# Tuning a minibinder against an archaeal 4VR domain

The target is a 4-vinyl reductase (4VR) domain-containing protein from a Candidatus Bathyarchaeota archaeon: MSRWLGKRLAKAFTPIILHNFRTMGSLSRAFYEKYGNEALPIISRVMGEAGVEGAKMARSRLKGEGMRAVGELFKMYEMFDLPVEIMELTDDLIHFRHAPPCPFGLEGSSKELCEAVEAREEKMISTILGEEVDVKVIKCVAAGDEYCEVLCAKRQRKTS

The starting binder has 75 residues: MEDLKEVKEALKKFEEEFKGLKDFAKKFNLPPDFSFIFEGLIAFFKVAIKEMKKYIKKLEKEEKKKEKKKKKKKK

Co-folded model of the target and the binder:
């Protein structure tokens, strides 16, 4: 199977993938709108499990270690019209942006919901690394920003 | 009550959508490079459906408690 045929298959599957991302967002938003802050831990857990399982499937195909493997995973998303702009990439840190529109359809919802949905990427990254990370949502279209911006760093431990 | 009926109807629709996603993944024998996105989606539906079922059981338990209280007060 040539690289040209792989790109054609990716384009054929992109609408279904984008539809299901929007479904994940719509369900999460509906739970939050009905149940308020009590829904947020549940949304985080459900989204996090999606991140873990996707990352497990991808890990054997990724080259490199640490955050460089995470960068490779983000590049695979580009073939499905889910581009990620990497602003900074080191061994311990990845800083990235998502351009609008939000694939989850969260425009006009809230930063709290965006942070809960971000558990998907948090758990993807921690699963690829095999260690805990700290995620900070700097900007999100859910809160009215023009794009999404996230900083993710390995959690430091004090050991000697 | 209306919340219980609405959640049950939503669960039925999500179970149908999940079945469609699984059937689609089997029918097309996806290349390995594509499977990571579908496994993430499948995991989302599995956990979301499980959580909705837990919530339905919670609402049903609350309905039964309210019915027992009403029967005690009428006697």
């Amino acid at each position: 199977m040539s690289r040209w045929l792989g790109k054609r298959l990716a384009k054929a599957f992109t609408p279904i993938i984008l539809h299901n991302f929007r479904t994940m967002g719509s369900l999460s938003r509906a739970f939050y709108e009905k149940y308020g802050n009590e829904a947020l831990p549940i949304i985080s857990r459900v989204m996090g499990e999606a991140g873990v399982e996707g990352a497990k499937m991808a890990r054997s195909r990724l080259k490199g270690e640490g955050m460089r493997a995470v960068g490779e995973l983000f590049k695979m998303y580009e073939m499905f019209d889910l581009p990620v702009e990497i602003m900074e990439l080191t061994d311990d840190l990845i800083h990235f942006r998502h351009a609008p529109p939000c694939p989850f359809g969260l425009e006009g919802s809230s930063k709290e919901l965006c942070e809960a949905v971000e558990a998907r990427e948090e758990k993807m990254i921690s699963t690829i690394l095999g260690e805990e990370v700290d995620v900070k949502v700097i900007k999100c279209v859910a809160a009215g920003d023009e794009y999404c911006e996230v900083l993710c760093a390995k959690r430091q431990r004090k050991t000697s | 009550m209306e919340d219980l009926k609405e959640v049950k109807e939503a669960l039925k629709k999500f179970e149908e959508e999940f079945k469609g996603l699984k059937d689609f993944a089997k029918k097309f024998n996806l290349p390995p490079d594509f499977s990571f996105i579908f496994e993430g989606l499948i995991a989302f539906f599995k956990v979301a459906i499980k959580e909705m079922k837990k919530y339905i059981k919670k609402l049903e338990k609350e309905e039964k408690k309210k019915e027992k209280k009403k029967k005690k007060k009428k006697k």

The site is mostly helical. Target F13, I17, F21, M24, L27, M57 and F80 form much of a hydrophobic surface, accompanied by charged residues such as K34, R45 and R61. The binder lays its second helix along this surface, with further contacts from its first helix and the connecting loop.

All structures and binding effects here come from computation, not experiment. Each mutant is built on and compared with the baseline, meaning the best design so far.

## 1. S35Q+I37L

The predicted outcome for S35Q+I37L is a loss of affinity. In the baseline, binder S35 sits against target M57, while I37 packs among target I17, F21 and F80. Glutamine needs more room and leucine branches differently, so either could disturb the fit, but the mutant has no reliable pose to check.

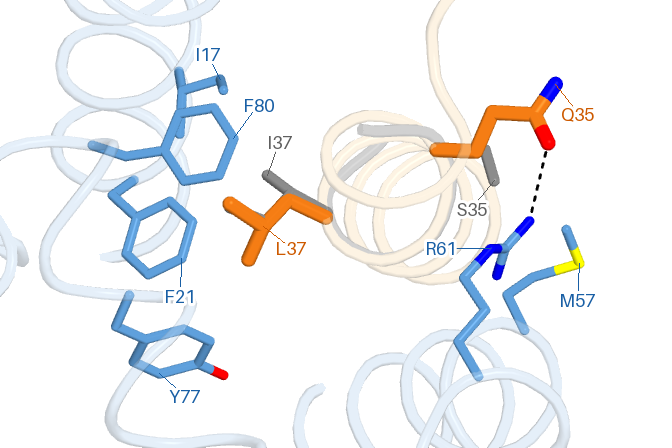
S35Q+I37L near target I17, F21, M57 and F80, with old side chains gray, new ones orange and target residues blue. Here and below, any dashes link polar atoms that lie close in one sampled model; the text counts only contacts that most of the models share.

## 2. A48V+Y55D

The binder with A48V+Y55D is predicted to be a weaker hit than the baseline. Binder A48 only grazes target L27 and V46, whereas Y55 packs against and hydrogen-bonds to target Y35. Aspartate cannot replace that ring, a plausible cost, although the new arrangement is uncertain.

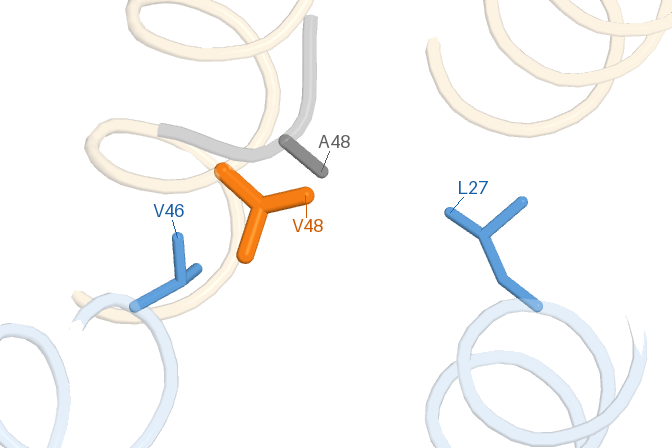
A48V beside target L27 and V46.

## 3. S35F+F44I

Relative to the baseline, S35F+F44I weakens the predicted interaction. Binder F44 spans target M24, L27, V46 and M47, and isoleucine has less reach. Phenylalanine at 35 could also crowd target M57. With no dependable pose, both explanations remain guesses.

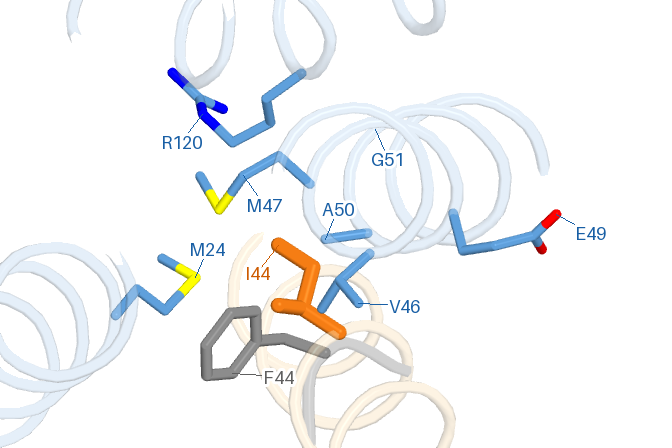
F44I laid onto the earlier design's pose, near target M24, V46 and M47.

## 4. E17V+K54W

Compared with the baseline, the binder carrying E17V+K54W shows a predicted loss of affinity. Valine cannot make the hydrogen bond from binder E17 to target H19. Replacing binder K54 removes a positive charge near target R45, but any relief is evidently insufficient. The docking is unresolved.

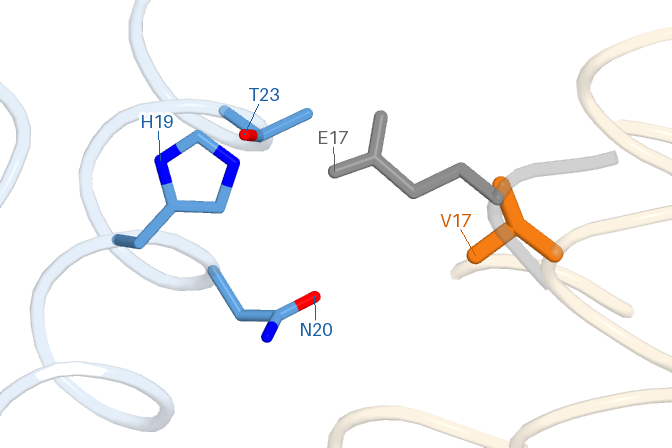
E17V near target H19, N20 and T23.

## 5. E17Q+L21Y

The computed verdict on E17Q+L21Y is reduced binding. Glutamine could still hydrogen-bond to target H19, but lacks glutamate's charge. Tyrosine adds bulk where binder L21 just brushes target N20. No trustworthy pose shows which matters.

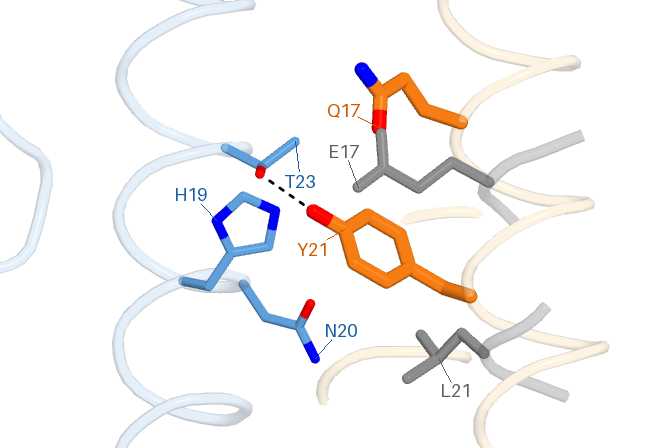
E17Q+L21Y near target H19, N20 and T23.

## 6. E17H+A48V

For E17H+A48V, the prediction is lower affinity, again without a clear pose. Valine, glutamine and histidine at binder position 17 have all appeared in weaker mutants, suggesting that glutamate suits target H19. Each came with another change, however, and A48V was also in mutant 2.

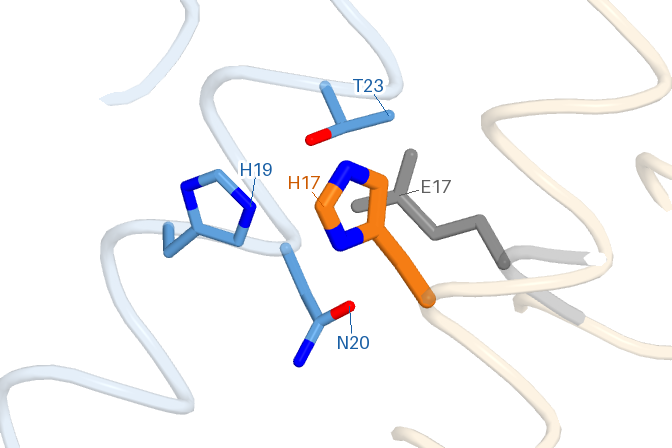
E17H near target H19, N20 and T23.

## 7. S35A+E39Q

The binder with S35A+E39Q comes out as a comparable hit in the prediction. Both positions keep touching target M57, and Q39 adds packing on target E53, while the backbone hydrogen bond from binder P32 to target R61 disappears. Small size may matter more than a hydroxyl at 35, which would fit the earlier glutamine and phenylalanine results. The starting design remains the baseline.

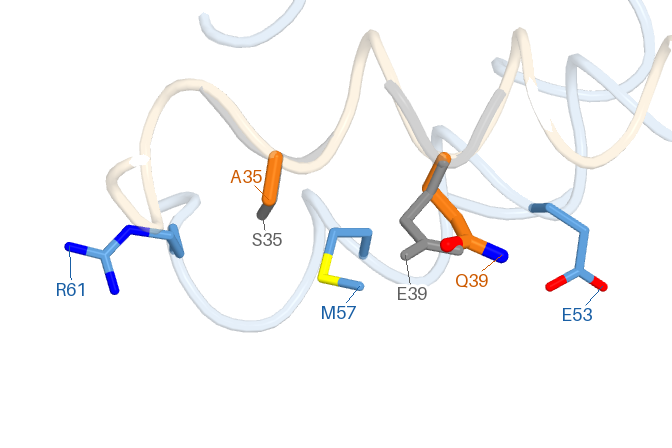
S35A+E39Q beside target E53, M57 and R61.

## 8. F24Y+F34A

Relative to the baseline, F24Y+F34A strengthens the predicted interaction. Binder Y24 keeps the packing on target F13 and I16. Alanine at 34 gives up target L9 but still touches A10, F13 and F80.

Nearby, binder P31 now meets target A10 and F13, and binder D33 reaches target M79, although binder F36 loses target F80. Removing a large ring may let the loop settle closer, but neither change is tested alone. Both carry forward.

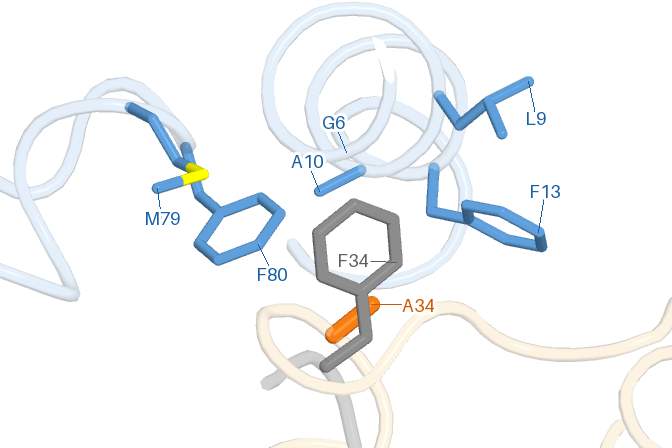
F34A among target L9, A10, F13 and F80.

## 9. F14V+L30V

Against the baseline, the binder carrying F14V+L30V shows a large predicted gain in affinity. Binder V14 keeps target L27 but lets go of T23, and V30 in the loop only skims target F13, where leucine packed. Binder S35 regains target M57, while P32 leaves target R61.

These contacts do not explain so large a gain, though smaller side chains might help the helices seat. This mutant becomes the baseline.

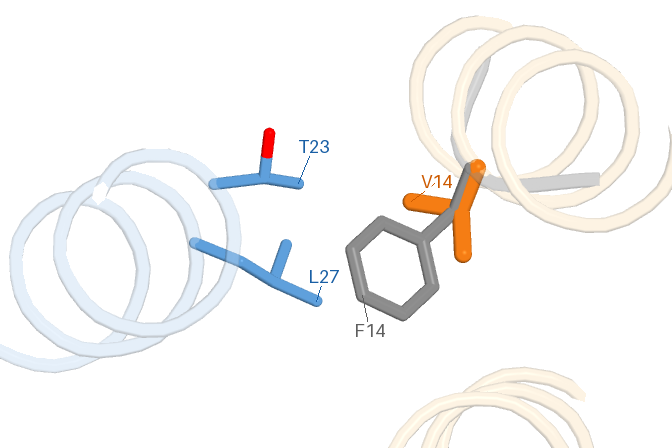
F14V beside target T23 and L27.

## 10. D33N+L41V

The computed verdict on D33N+L41V is sharply reduced binding. Binder N33 loses the salt bridge to target R61 and the packing on M79. Binder V41 retains target N20 and M24 but falls short of F21, which binder I37 now touches instead. Binder S35 also loses target M57. Either the missing charge or the shorter hydrophobic side chain could be responsible.

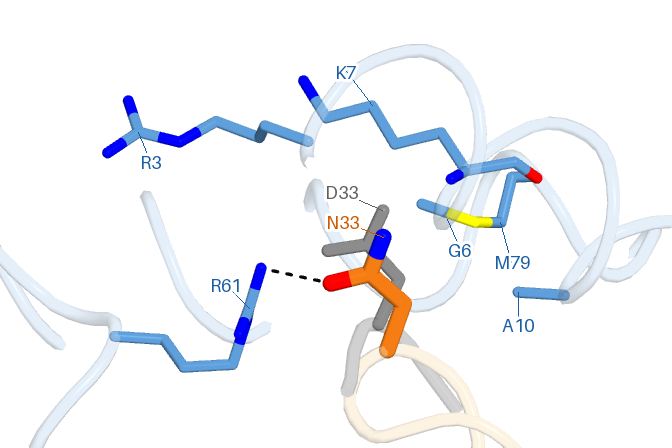
D33N near target A10, R61 and M79.

## 11. F36L+A48E

The predicted outcome for F36L+A48E is a large loss of affinity. Binder F36 fills a pocket lined by target M57, A58, L73, M76 and Y77, which leucine would probably fill less well. Glutamate at 48 brings a charge toward hydrophobic target L27 and V46. Both look unfavorable, but no convincing pose emerges.

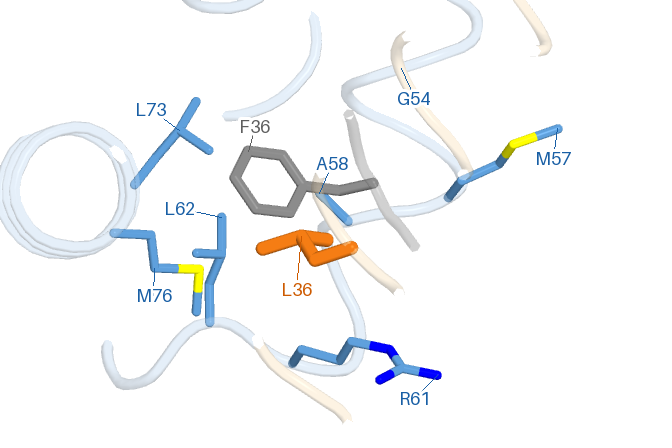
F36L among target M57, A58, L73 and M76.

## 12. Y24F+P31F

The binder with Y24F+P31F is modelled as a weaker hit. Restoring binder F24 preserves contact with target F13 and I16. Binder F31 keeps proline's partners, target A10 and F13, and adds M1, L9 and F80. More contact is therefore no guarantee of improvement. The cost may lie in losing proline's restraint on the loop, or the tyrosine hydroxyl.

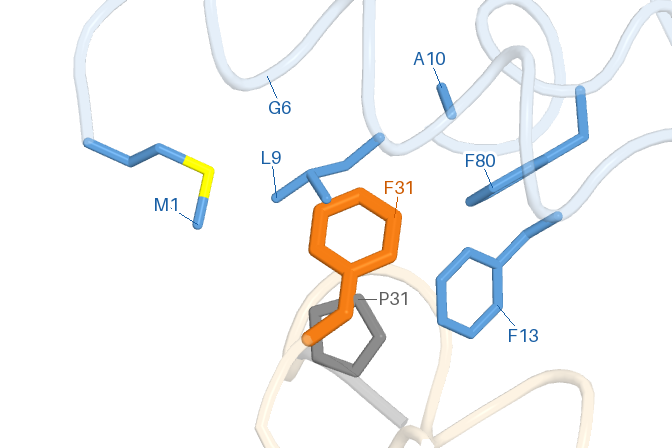
P31F near target M1, L9, A10, F13 and F80.

## 13. E6Y+F44V

Relative to the baseline, E6Y+F44V makes the predicted interaction much weaker. Binder Y6 packs on target K34, but the salt bridge is gone. Binder V44 touches target M24 and A50 while losing L27, V46 and M47, and neighboring binder F45 loses target T23. Together with F44I, this suggests that short, branched side chains underfill this patch, though E6Y may contribute.

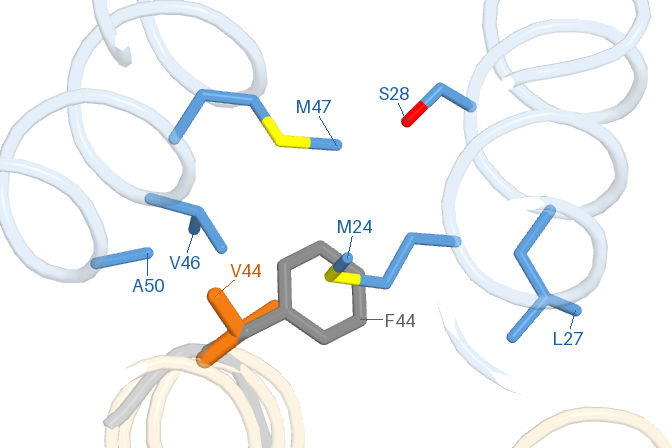
F44V among target M24, L27, V46, M47 and A50.

## 14. F45Y+V47A

Compared with the baseline, the binder carrying F45Y+V47A shows a predicted gain in affinity. Binder Y45 keeps the ring against target T23 and adds a hydrogen bond to target N20. Binder A47 still touches target V46 and E49 despite being smaller. The new bond is an attractive explanation, but trimming valine could also help. Both changes join the baseline.

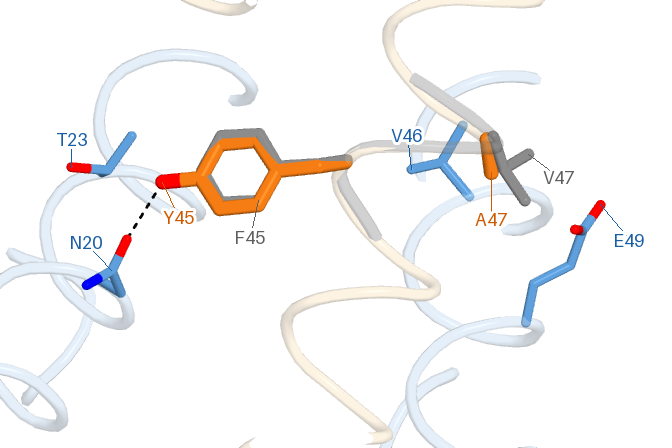
F45Y+V47A near target N20, T23, V46 and E49.

## 15. L41P+F44Y

The computed verdict on L41P+F44Y is reduced binding. Binder Y44 keeps phenylalanine's contacts and adds hydrogen bonds to target S28 and the backbone of target M24. Binder P41 still meets target N20, F21 and M24, so these contacts do not account for the loss. Proline may strain the helix, or burying the new hydroxyl may cost more than its bonds repay.

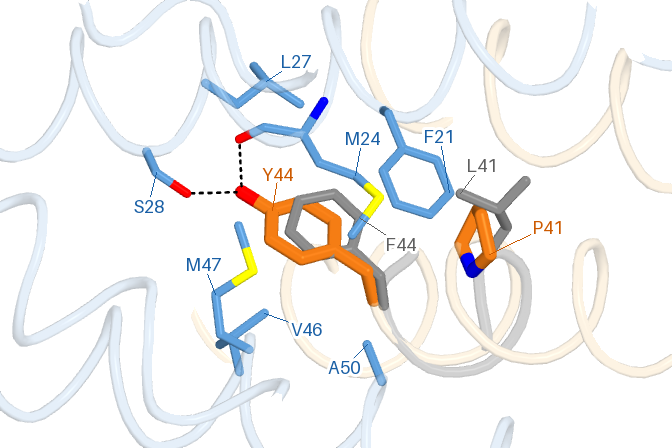
L41P+F44Y among target F21, M24, L27 and S28.

## 16. D33A+E39Q

The prediction for D33A+E39Q is essentially unchanged affinity, so the baseline stays. Binder A33 gives up the salt bridge to target R61 and makes only glancing contacts. Binder Q39 again adds target E53 alongside M57. The bridge thus seems dispensable, which shifts suspicion in mutant 10 toward L41V, although asparagine might carry its own penalty.

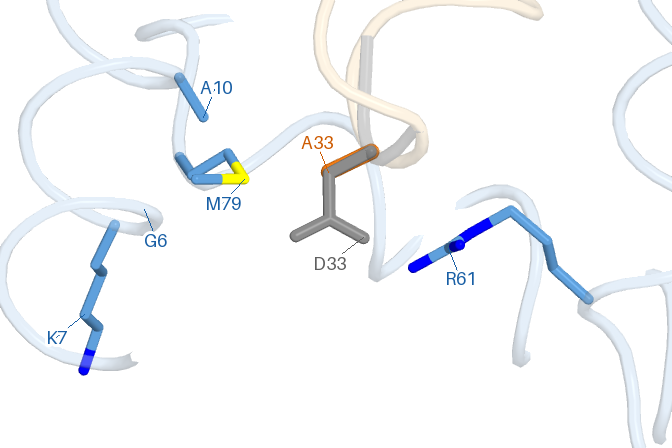
D33A near target A10, R61 and M79.

## What this target wants from a binder

The best design is mutant 14, carrying F14V+F24Y+L30V+F34A+F45Y+V47A. It has a confidently modelled interface and is predicted to bind far better than the start: MEDLKEVKEALKKVEEEFKGLKDYAKKFNVPPDASFIFEGLIAFYKAAIKEMKKYIKKLEKEEKKKEKKKKKKKK

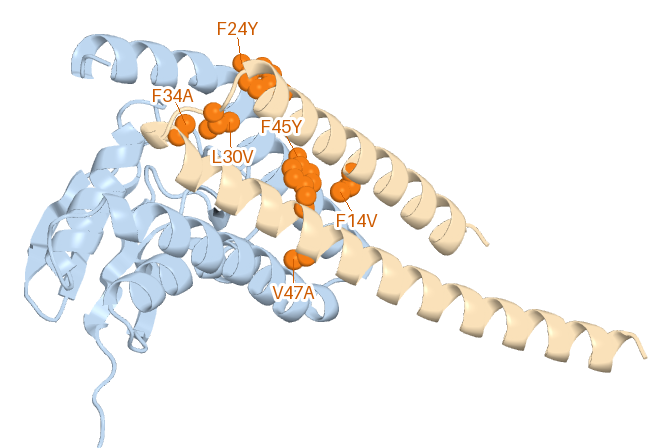
The final complex, with the target pale blue, the binder pale orange and side chains that differ from the start as orange spheres.

The predictions favor a hydrophobic core on the binder's second helix: F36 in the pocket around target L73 and Y77, I37 against target I17 and F80, L41 on target F21 and M24, and F44 across target M24, L27, V46 and M47.

Around that core, they favor modest side chains at binder positions 14, 30, 34, 35 and 47, proline at 31, and tyrosines at 24 and 45, the latter reaching target N20. They also support keeping binder E6, E17 and Y55 opposite target K34, H19 and Y35, respectively. The charges at binder 33 and 39 appear optional.

Designs fare worse in the predictions when they shrink the core residues, put proline at 41, or add bulk at 35 or bulk or charge at 48. Since every change was tested in a pair, these preferences are firmer for the combinations than for any single position.